# Side-chain swaps in a minibinder against ribosomal protein S8

The target was 30S ribosomal protein S8 from Cyanidioschyzon merolae.

Target sequence: MNYILNSFINRINVIKKKNVPSFLVTYSPIILDLLHLLLHEGFIIKISIVDHSNILIHLNPNCKFQLKLFKKTFNIKNIKKKYFSLIFSTSKGFFFEDYYCFKNIPKGKPMFIIIHEK

Starting binder sequence: DSIPDFVGAAKREENSKKFFKNLIEVAKGGKKAEEALKKLKEFVEKSDSKELKEYFKLFDELVKNGKLSKKERKFLYKAALRGVRTFKDND

Co-folded model of the target and the binder:
Amino acid sequence: MNYILNSFINRINVIKKKNVPSFLVTYSPIILDLLHLLLHEGFIIKISIVDHSNILIHLNPNCKFQLKLFKKTFNIKNIKKKYFSLIFSTSKGFFFEDYYCFKNIPKGKPMFIIIHEK
Amino acid sequence: DSIPDFVGAAKREENSKKFFKNLIEVAKGGKKAEEALKKLKEFVEKSDSKELKEYFKLFDELVKNGKLSKKERKFLYKAALRGVRTFKDND
């Protein structure tokens, strides 16, 4: 599980830093769930199924971000939201914290960090 | 829910940082909110996105009729702050 996520995270961060507009990933249910969040949130502009098991991801050129796995060493209560956003894993999928105050979302655990800047 | 979908549609537009700066002011509901809503309308009118226009129509009605709930205002404020941090405008 973590190998798939770590590989994807490293790849999307490198691709984004180099301003490459698109890249392929192998299908995985957890990656697709993450891609749906990224698409809804505007980090990517399109996903396309290319063949039996590959997904083409089109990045949004108008945003800056790094994606990281959440580490237990982060103190959630003291995290300054100006610099990061937390993505929570729930039984209904991945969500940002702001959705909890609005939607009927079950409790989840922090799983990813989006780093905004610079 | 049209509120999250309105925010989502705006994120795919060019110059969406300006959109989210104005959305912060609408969410606050202060003296600048009316002017900010006009700027959001101008932004939406220039867009080619039919979905953004449909969602704005519903949003505009909620704001004008005072029907934006406290939960919706809190969501908008937090989502707009994230949008300002996430996106860049063309200069």

All structures described here were modeled, so every effect on binding is a prediction rather than a measurement.

Design 1. The swap R82Y in the starting binder was predicted to impair binding severely. In helix 5, R82 had formed salt bridges with target E41 and D98 and rested against target F96. The tyrosine variant could not be placed reliably on the target. Tyrosine can pack against an aromatic ring but has no positive charge, so the loss of charge pairing was a likely cause.

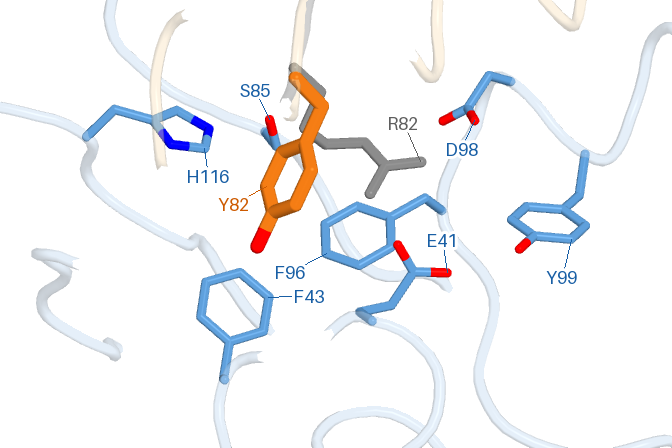
R82Y is overlaid on the earlier pose near target E41, F96 and D98, with the old side chain in gray, the new one in orange and target residues in blue. Here and below, any dashes link polar atoms that lie close in one sampled model; the text goes by what most predictions agree on, which may be fewer bonds.

Design 2. With P4I, F75L and K88R, the binder scored below the starting design. P4 in helix 1 had lain against target F102, whereas I4 only grazed target K103. F75 in helix 5 had covered target D98, Y99 and F102, and the smaller leucine reached only F102. In the terminal loop, R88 kept the backbone pairing with target N62 and added a hydrogen bond to the backbone of target P61, but brought its charge near target K64. Binder E72 and K74 also lost their packing. Thinner coverage and charge repulsion were both plausible causes.

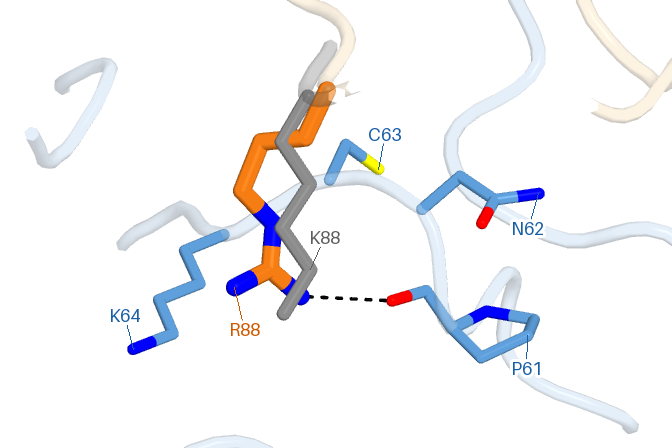
K88R is shown with target P61, N62, C63 and K64.

Design 3. Together, D1M, I3L and T86I were predicted to diminish binding. D1 had packed against target F102 and I3 had brushed it, but neither replacement held a stable contact. At the end of helix 5, I86 packed against target F43, C63 and H116 but could not make threonine's hydrogen bond to H116. Binder F75 gained target C101, while binder E72 and K74 lost their contacts. The extra nonpolar packing apparently did not offset these losses.

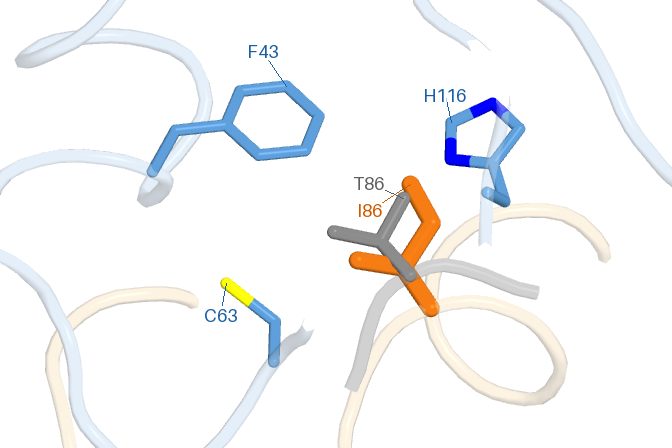
T86I is shown with target F43, C63 and H116.

Design 4. The single swap I3F was predicted to be deleterious. I3, in helix 1, had made only glancing contact with target F102, and the model found no dependable placement for the variant. The larger ring may have been hard to accommodate, although so marginal a contact explained little.

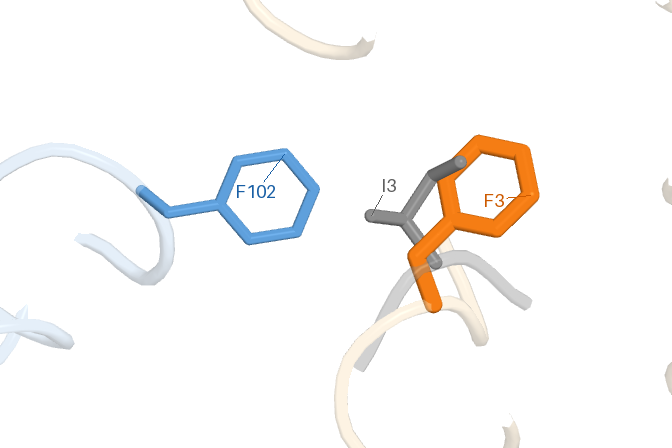
I3F is shown beside target F102.

Design 5. Combining R12E, R85K and K88R gave a binder that scored far below the starting design. R12 had lightly touched target L39 and H40, and K88 had paired with the backbone of target N62. R85 had hydrogen-bonded to target S85 and the backbones of target K81 and K82, and packed against target K82 and H116. The variant's binding position was uncertain. Lysine offers fewer hydrogen-bond donors than arginine, and E12 reversed a charge, but these effects could not be separated.

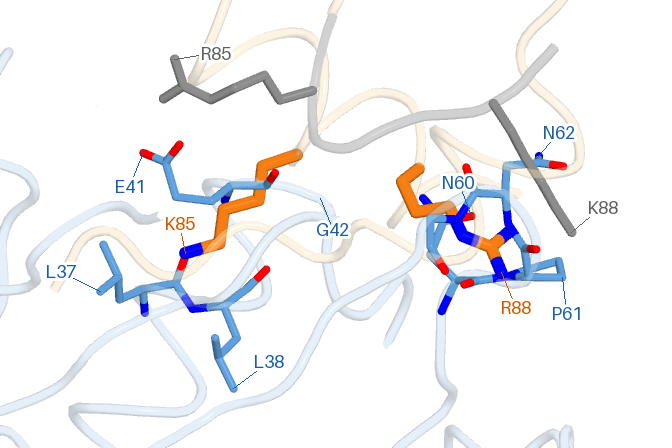
R85K and K88R are overlaid on the earlier pose near target E41, G42, N60, P61, N62 and C63.

Design 6. On its own, R12N was predicted to diminish binding sharply. The variant had no well-defined pose, even though R12 in helix 1 had only skimmed target L39 and H40. Those contacts did not account for so large an effect. Arginine's length or positive charge may have mattered, which would also fit the result with glutamate in design 5.

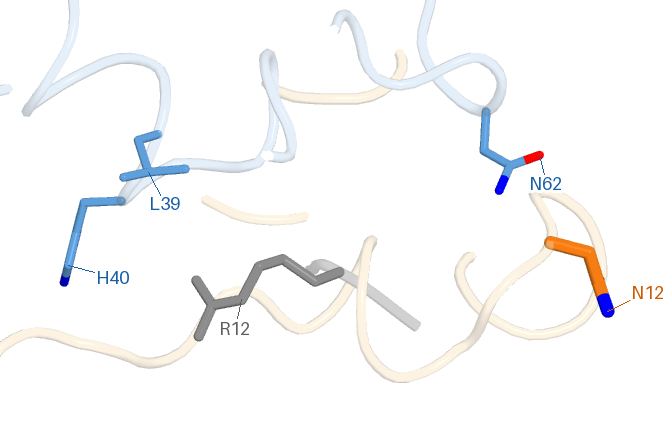
R12N is overlaid on the earlier pose near target L39, H40 and N62.

Design 7. The swap F87R was predicted to improve binding greatly. In the loop after helix 5, F87 had lain against target G42 and C63, whereas R87 hydrogen-bonded to the backbone of target E41. The binder shifted, bringing I3, K71 and L81 against target F102, C101 and Y83, respectively, while binder K11, K74 and R85 lost some packing. The gain may have come from the new hydrogen bond, the altered pose or both. This became the best design so far.

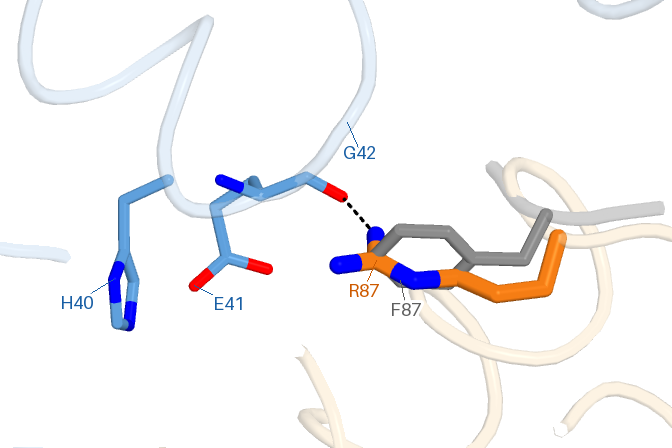
F87R is shown with target H40, E41 and G42, with the previous binder overlaid on the new pose.

Design 8. Adding F75M, R82Y and R85H to design 7 was predicted to be strongly deleterious. All three lay in helix 5. F75 had covered target D98, Y99 and F102, and R82 had paired with target E41 and D98. R85, in the shifted pose, had packed against target C63, H116 and E117 and hydrogen-bonded to the E117 backbone. No reliable complex emerged. R82Y had been damaging alone and may have sufficed here.

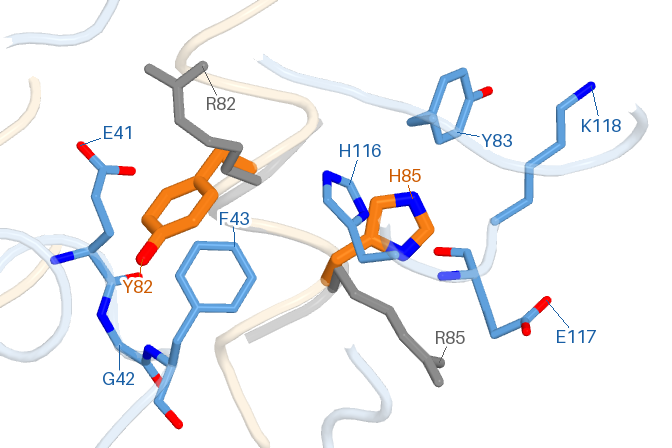
R82Y and R85H are overlaid on the earlier pose near target E41, F43, H116 and E117.

Design 9. With F75Y alone, the binder scored below design 7. Tyrosine packed against the same target residues as phenylalanine, D98, Y99 and F102, and its hydroxyl gained no hydrogen bond to the target. Binder T86 lost its packing against target E41. These small differences gave no clear explanation.

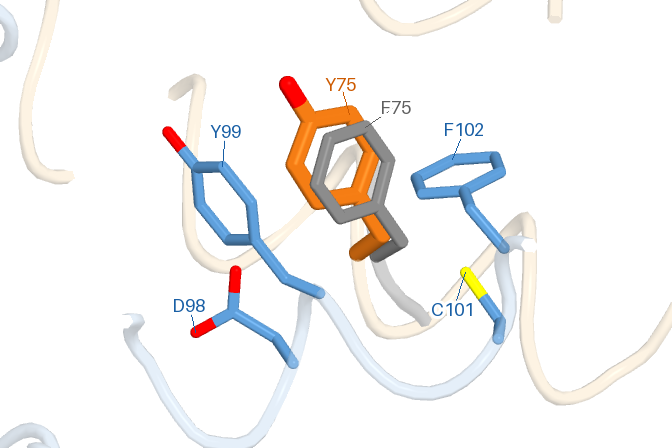
F75Y is shown with target D98, Y99, C101 and F102.

Design 10. The swaps G8R, K11R and R87F were predicted to impair binding relative to design 7. In helix 1, R8 packed against target H40, which glycine had scarcely reached. R11 kept the salt bridge with target E41, packed against it, and added hydrogen bonds to target Y99 and the backbone of target H40. F87 returned to target G42 and C63, giving up the bond to the E41 backbone. As the pose shifted, binder K88 regained target N62, but binder L81 lost target Y83 and binder R82 lost packing against target E41 and F43. These losses may have outweighed the gains.

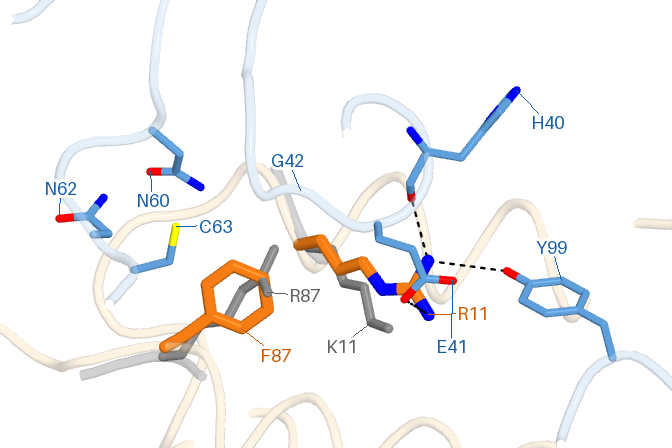
K11R and R87F are shown with target H40, E41, G42, C63 and Y99, with the previous binder overlaid on the new pose.

Design 11. Introduced together into design 7, G8R, K11R and F75Y were predicted to boost binding. R8 again lay against target H40, and R11 bonded to the H40 backbone while packing and pairing with target E41. Y75 retained the contacts of phenylalanine. The pose shifted so that binder K71 packed against target F102 and hydrogen-bonded to its backbone and to target N104. K71 left target C101, and binder I3 and L81 lost their packing. Only the two new arginines distinguished this binder from design 9, so the pair appeared helpful, perhaps by anchoring helix 1. All three swaps were carried forward with R87 as the best design so far.

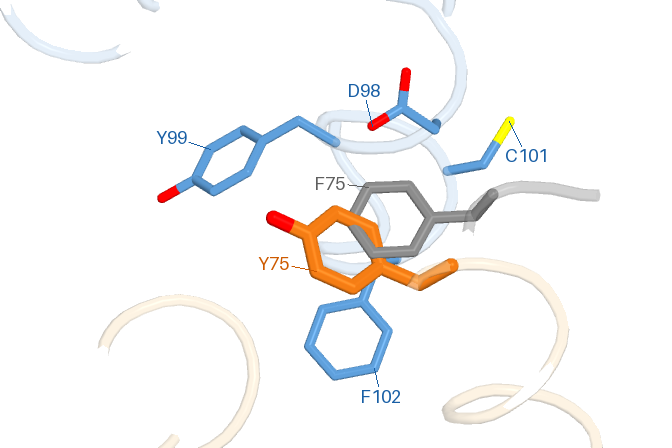
F75Y is shown with target D98, Y99, C101 and F102.

Design 12. Applied to design 11, the reversion R87F was predicted to be beneficial. R87 had bonded to the backbone of target E41 and touched target C63, while F87 packed against target G42 and C63. Binder R82 and T86 lost packing against target E41 and H116, respectively. With R8 and R11 now engaging target H40 and E41, another arginine nearby may have been less useful than in design 7. This binder also differed from design 10 only by F75Y, so tyrosine was favored in this setting, unlike in design 9. It became the best design so far.

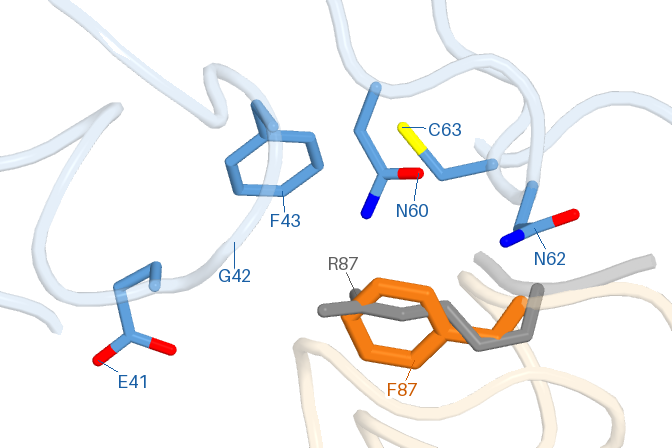
R87F is shown with target E41, G42, F43, N62 and C63.

Design 13. With E72V, the binder scored far below design 12. Both side chains packed against target F102 from helix 5, and the only contact lost was a backbone hydrogen bond between binder T86 and target K64. Valine is less suited to helices than glutamate and removes a charge, but the contacts did not explain the size of the drop.

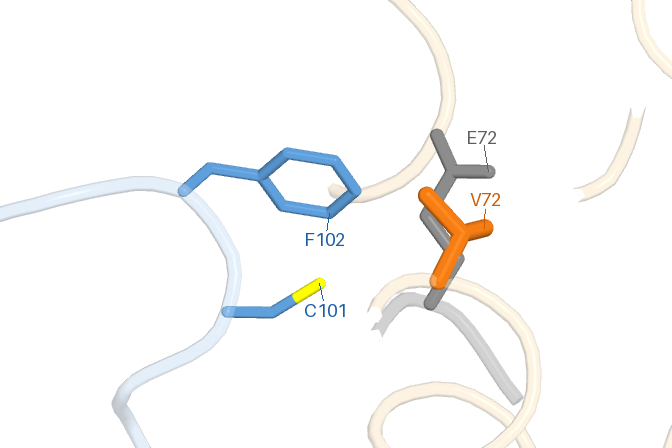
E72V is shown with target C101 and F102.

Design 14. In design 12, R8T, R11K and R12F were predicted to diminish binding substantially. T8 still packed against target H40 and added a hydrogen bond to it. K11 kept the salt bridge with target E41 but lost the bond to the H40 backbone. F12 lay against target G42 and I45, whereas R12 had hydrogen-bonded to the I45 backbone. Losing these bonds to the target backbone may have loosened helix 1, although no swap was isolated.

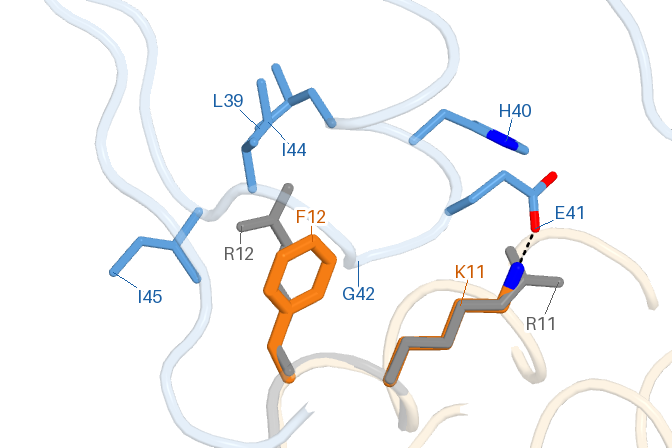
R11K and R12F are shown with target H40, E41, G42 and I45.

Design 15. The combination of R8V, R11Q and E13M scored far below the best design so far. R8 had packed against target H40, R11 had engaged target H40 and E41, and loop residue E13 had only brushed target N62. The variant could not be positioned with confidence. Glutamine can donate hydrogen bonds but cannot form a salt bridge with E41, which probably contributed.

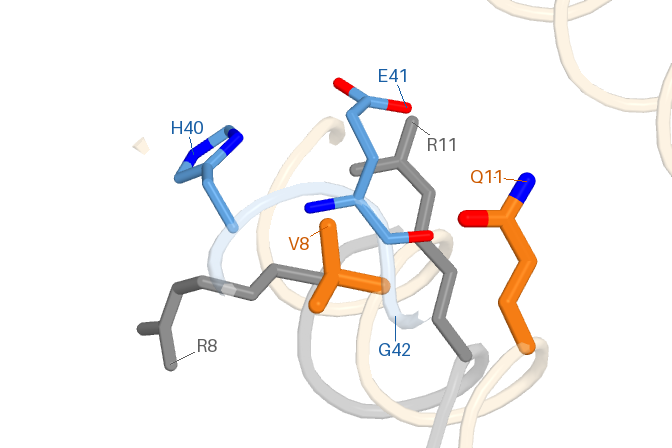
R11Q and R8V are overlaid on the earlier pose near target H40, E41 and G42.

Design 16. Made alone in design 12, R82A was predicted to be highly deleterious. Alanine could supply neither the salt bridges with target E41 and D98 nor the reach to target F96, and no credible pose remained. Since both a small and an aromatic replacement had fared poorly, the site appeared to need a long, positively charged side chain.

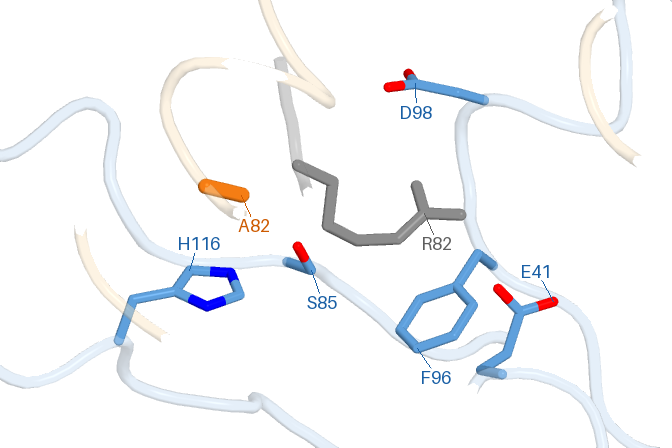
R82A is overlaid on the earlier pose near target E41, F96 and D98.

Design 17. Jointly, P4M, R11Q and K71Y were predicted to impair binding severely against design 12. P4 had packed against target Y99 and F102, R11 had paired with target E41, and K71 had bonded to target N104 and the F102 backbone. The modeled placement was again unreliable. R11Q was shared with design 15, but disruption around target F102 was also a possible cause.

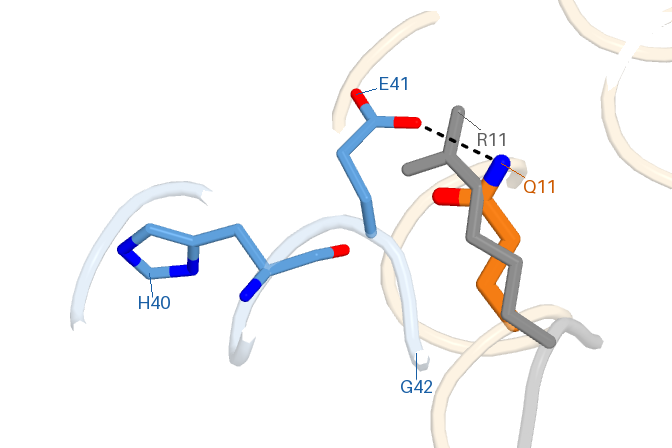
R11Q is overlaid on the earlier pose near target H40, E41 and G42.

Design 18. A binder carrying R11F, K31P and K71E scored far below design 12. F11 still packed against target E41 but lost the salt bridge and the bond to the backbone of target H40. E71 only skirted target C101, F102 and K103, without lysine's hydrogen bonds. Loop position 31 stayed clear of the target with either residue. Binder R12 gained packing against target H40, and binder K74 and Y75 against target C101, which apparently did not replace the lost polar interactions.

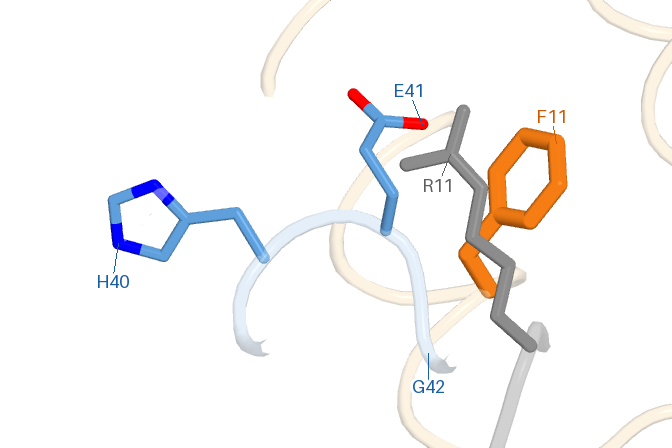
R11F is shown with target H40, E41 and G42.

Design 12 was the best overall. It differed from the starting binder by G8R, K11R and F75Y, scored far above it and had a confidently predicted interface.

Final binder sequence: DSIPDFVRAARREENSKKFFKNLIEVAKGGKKAEEALKKLKEFVEKSDSKELKEYFKLFDELVKNGKLSKKERKYLYKAALRGVRTFKDND

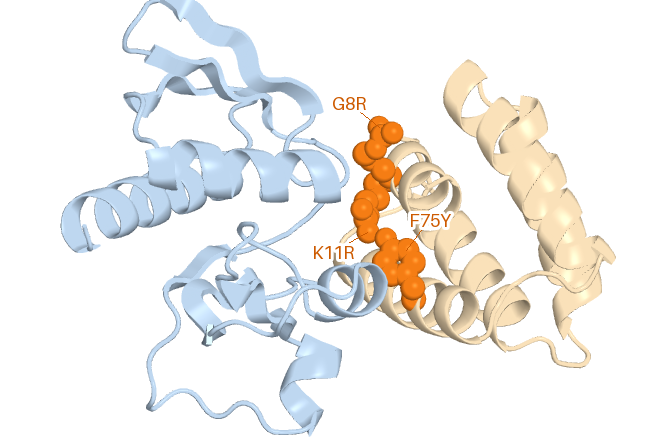
The final complex is shown with the target in pale blue, the binder in pale orange and the side chains that differ from the start as orange spheres.

The predictions favored long, positively charged binder side chains around target H40, E41 and D98. The clearest case was R82, which bridged E41 and D98. In helix 1, they favored R8 and R11 as a pair against target H40 and E41, and R12 reaching the backbone of target I45. They also favored covering target Y99 and F102 with an aromatic ring at binder position 75, flanked by P4, K71 and E72. The best design kept R85, T86 and K88 against the target surface formed by F43, N62, K64, K81, K82 and H116, though these positions were changed only in combinations.

Two choices depended on their surroundings. Y75 and F87 were preferred with R8 and R11 present, whereas F75 and R87 did better in the comparisons made without them. The predictions argued against neutral replacements for R82 or R12, valine at position 72 and phenylalanine at position 3. Less directly, they also disfavored removing the positive charge at position 11 or 71, and trading hydrogen bonds or salt bridges for nonpolar packing without testing the exchange in context.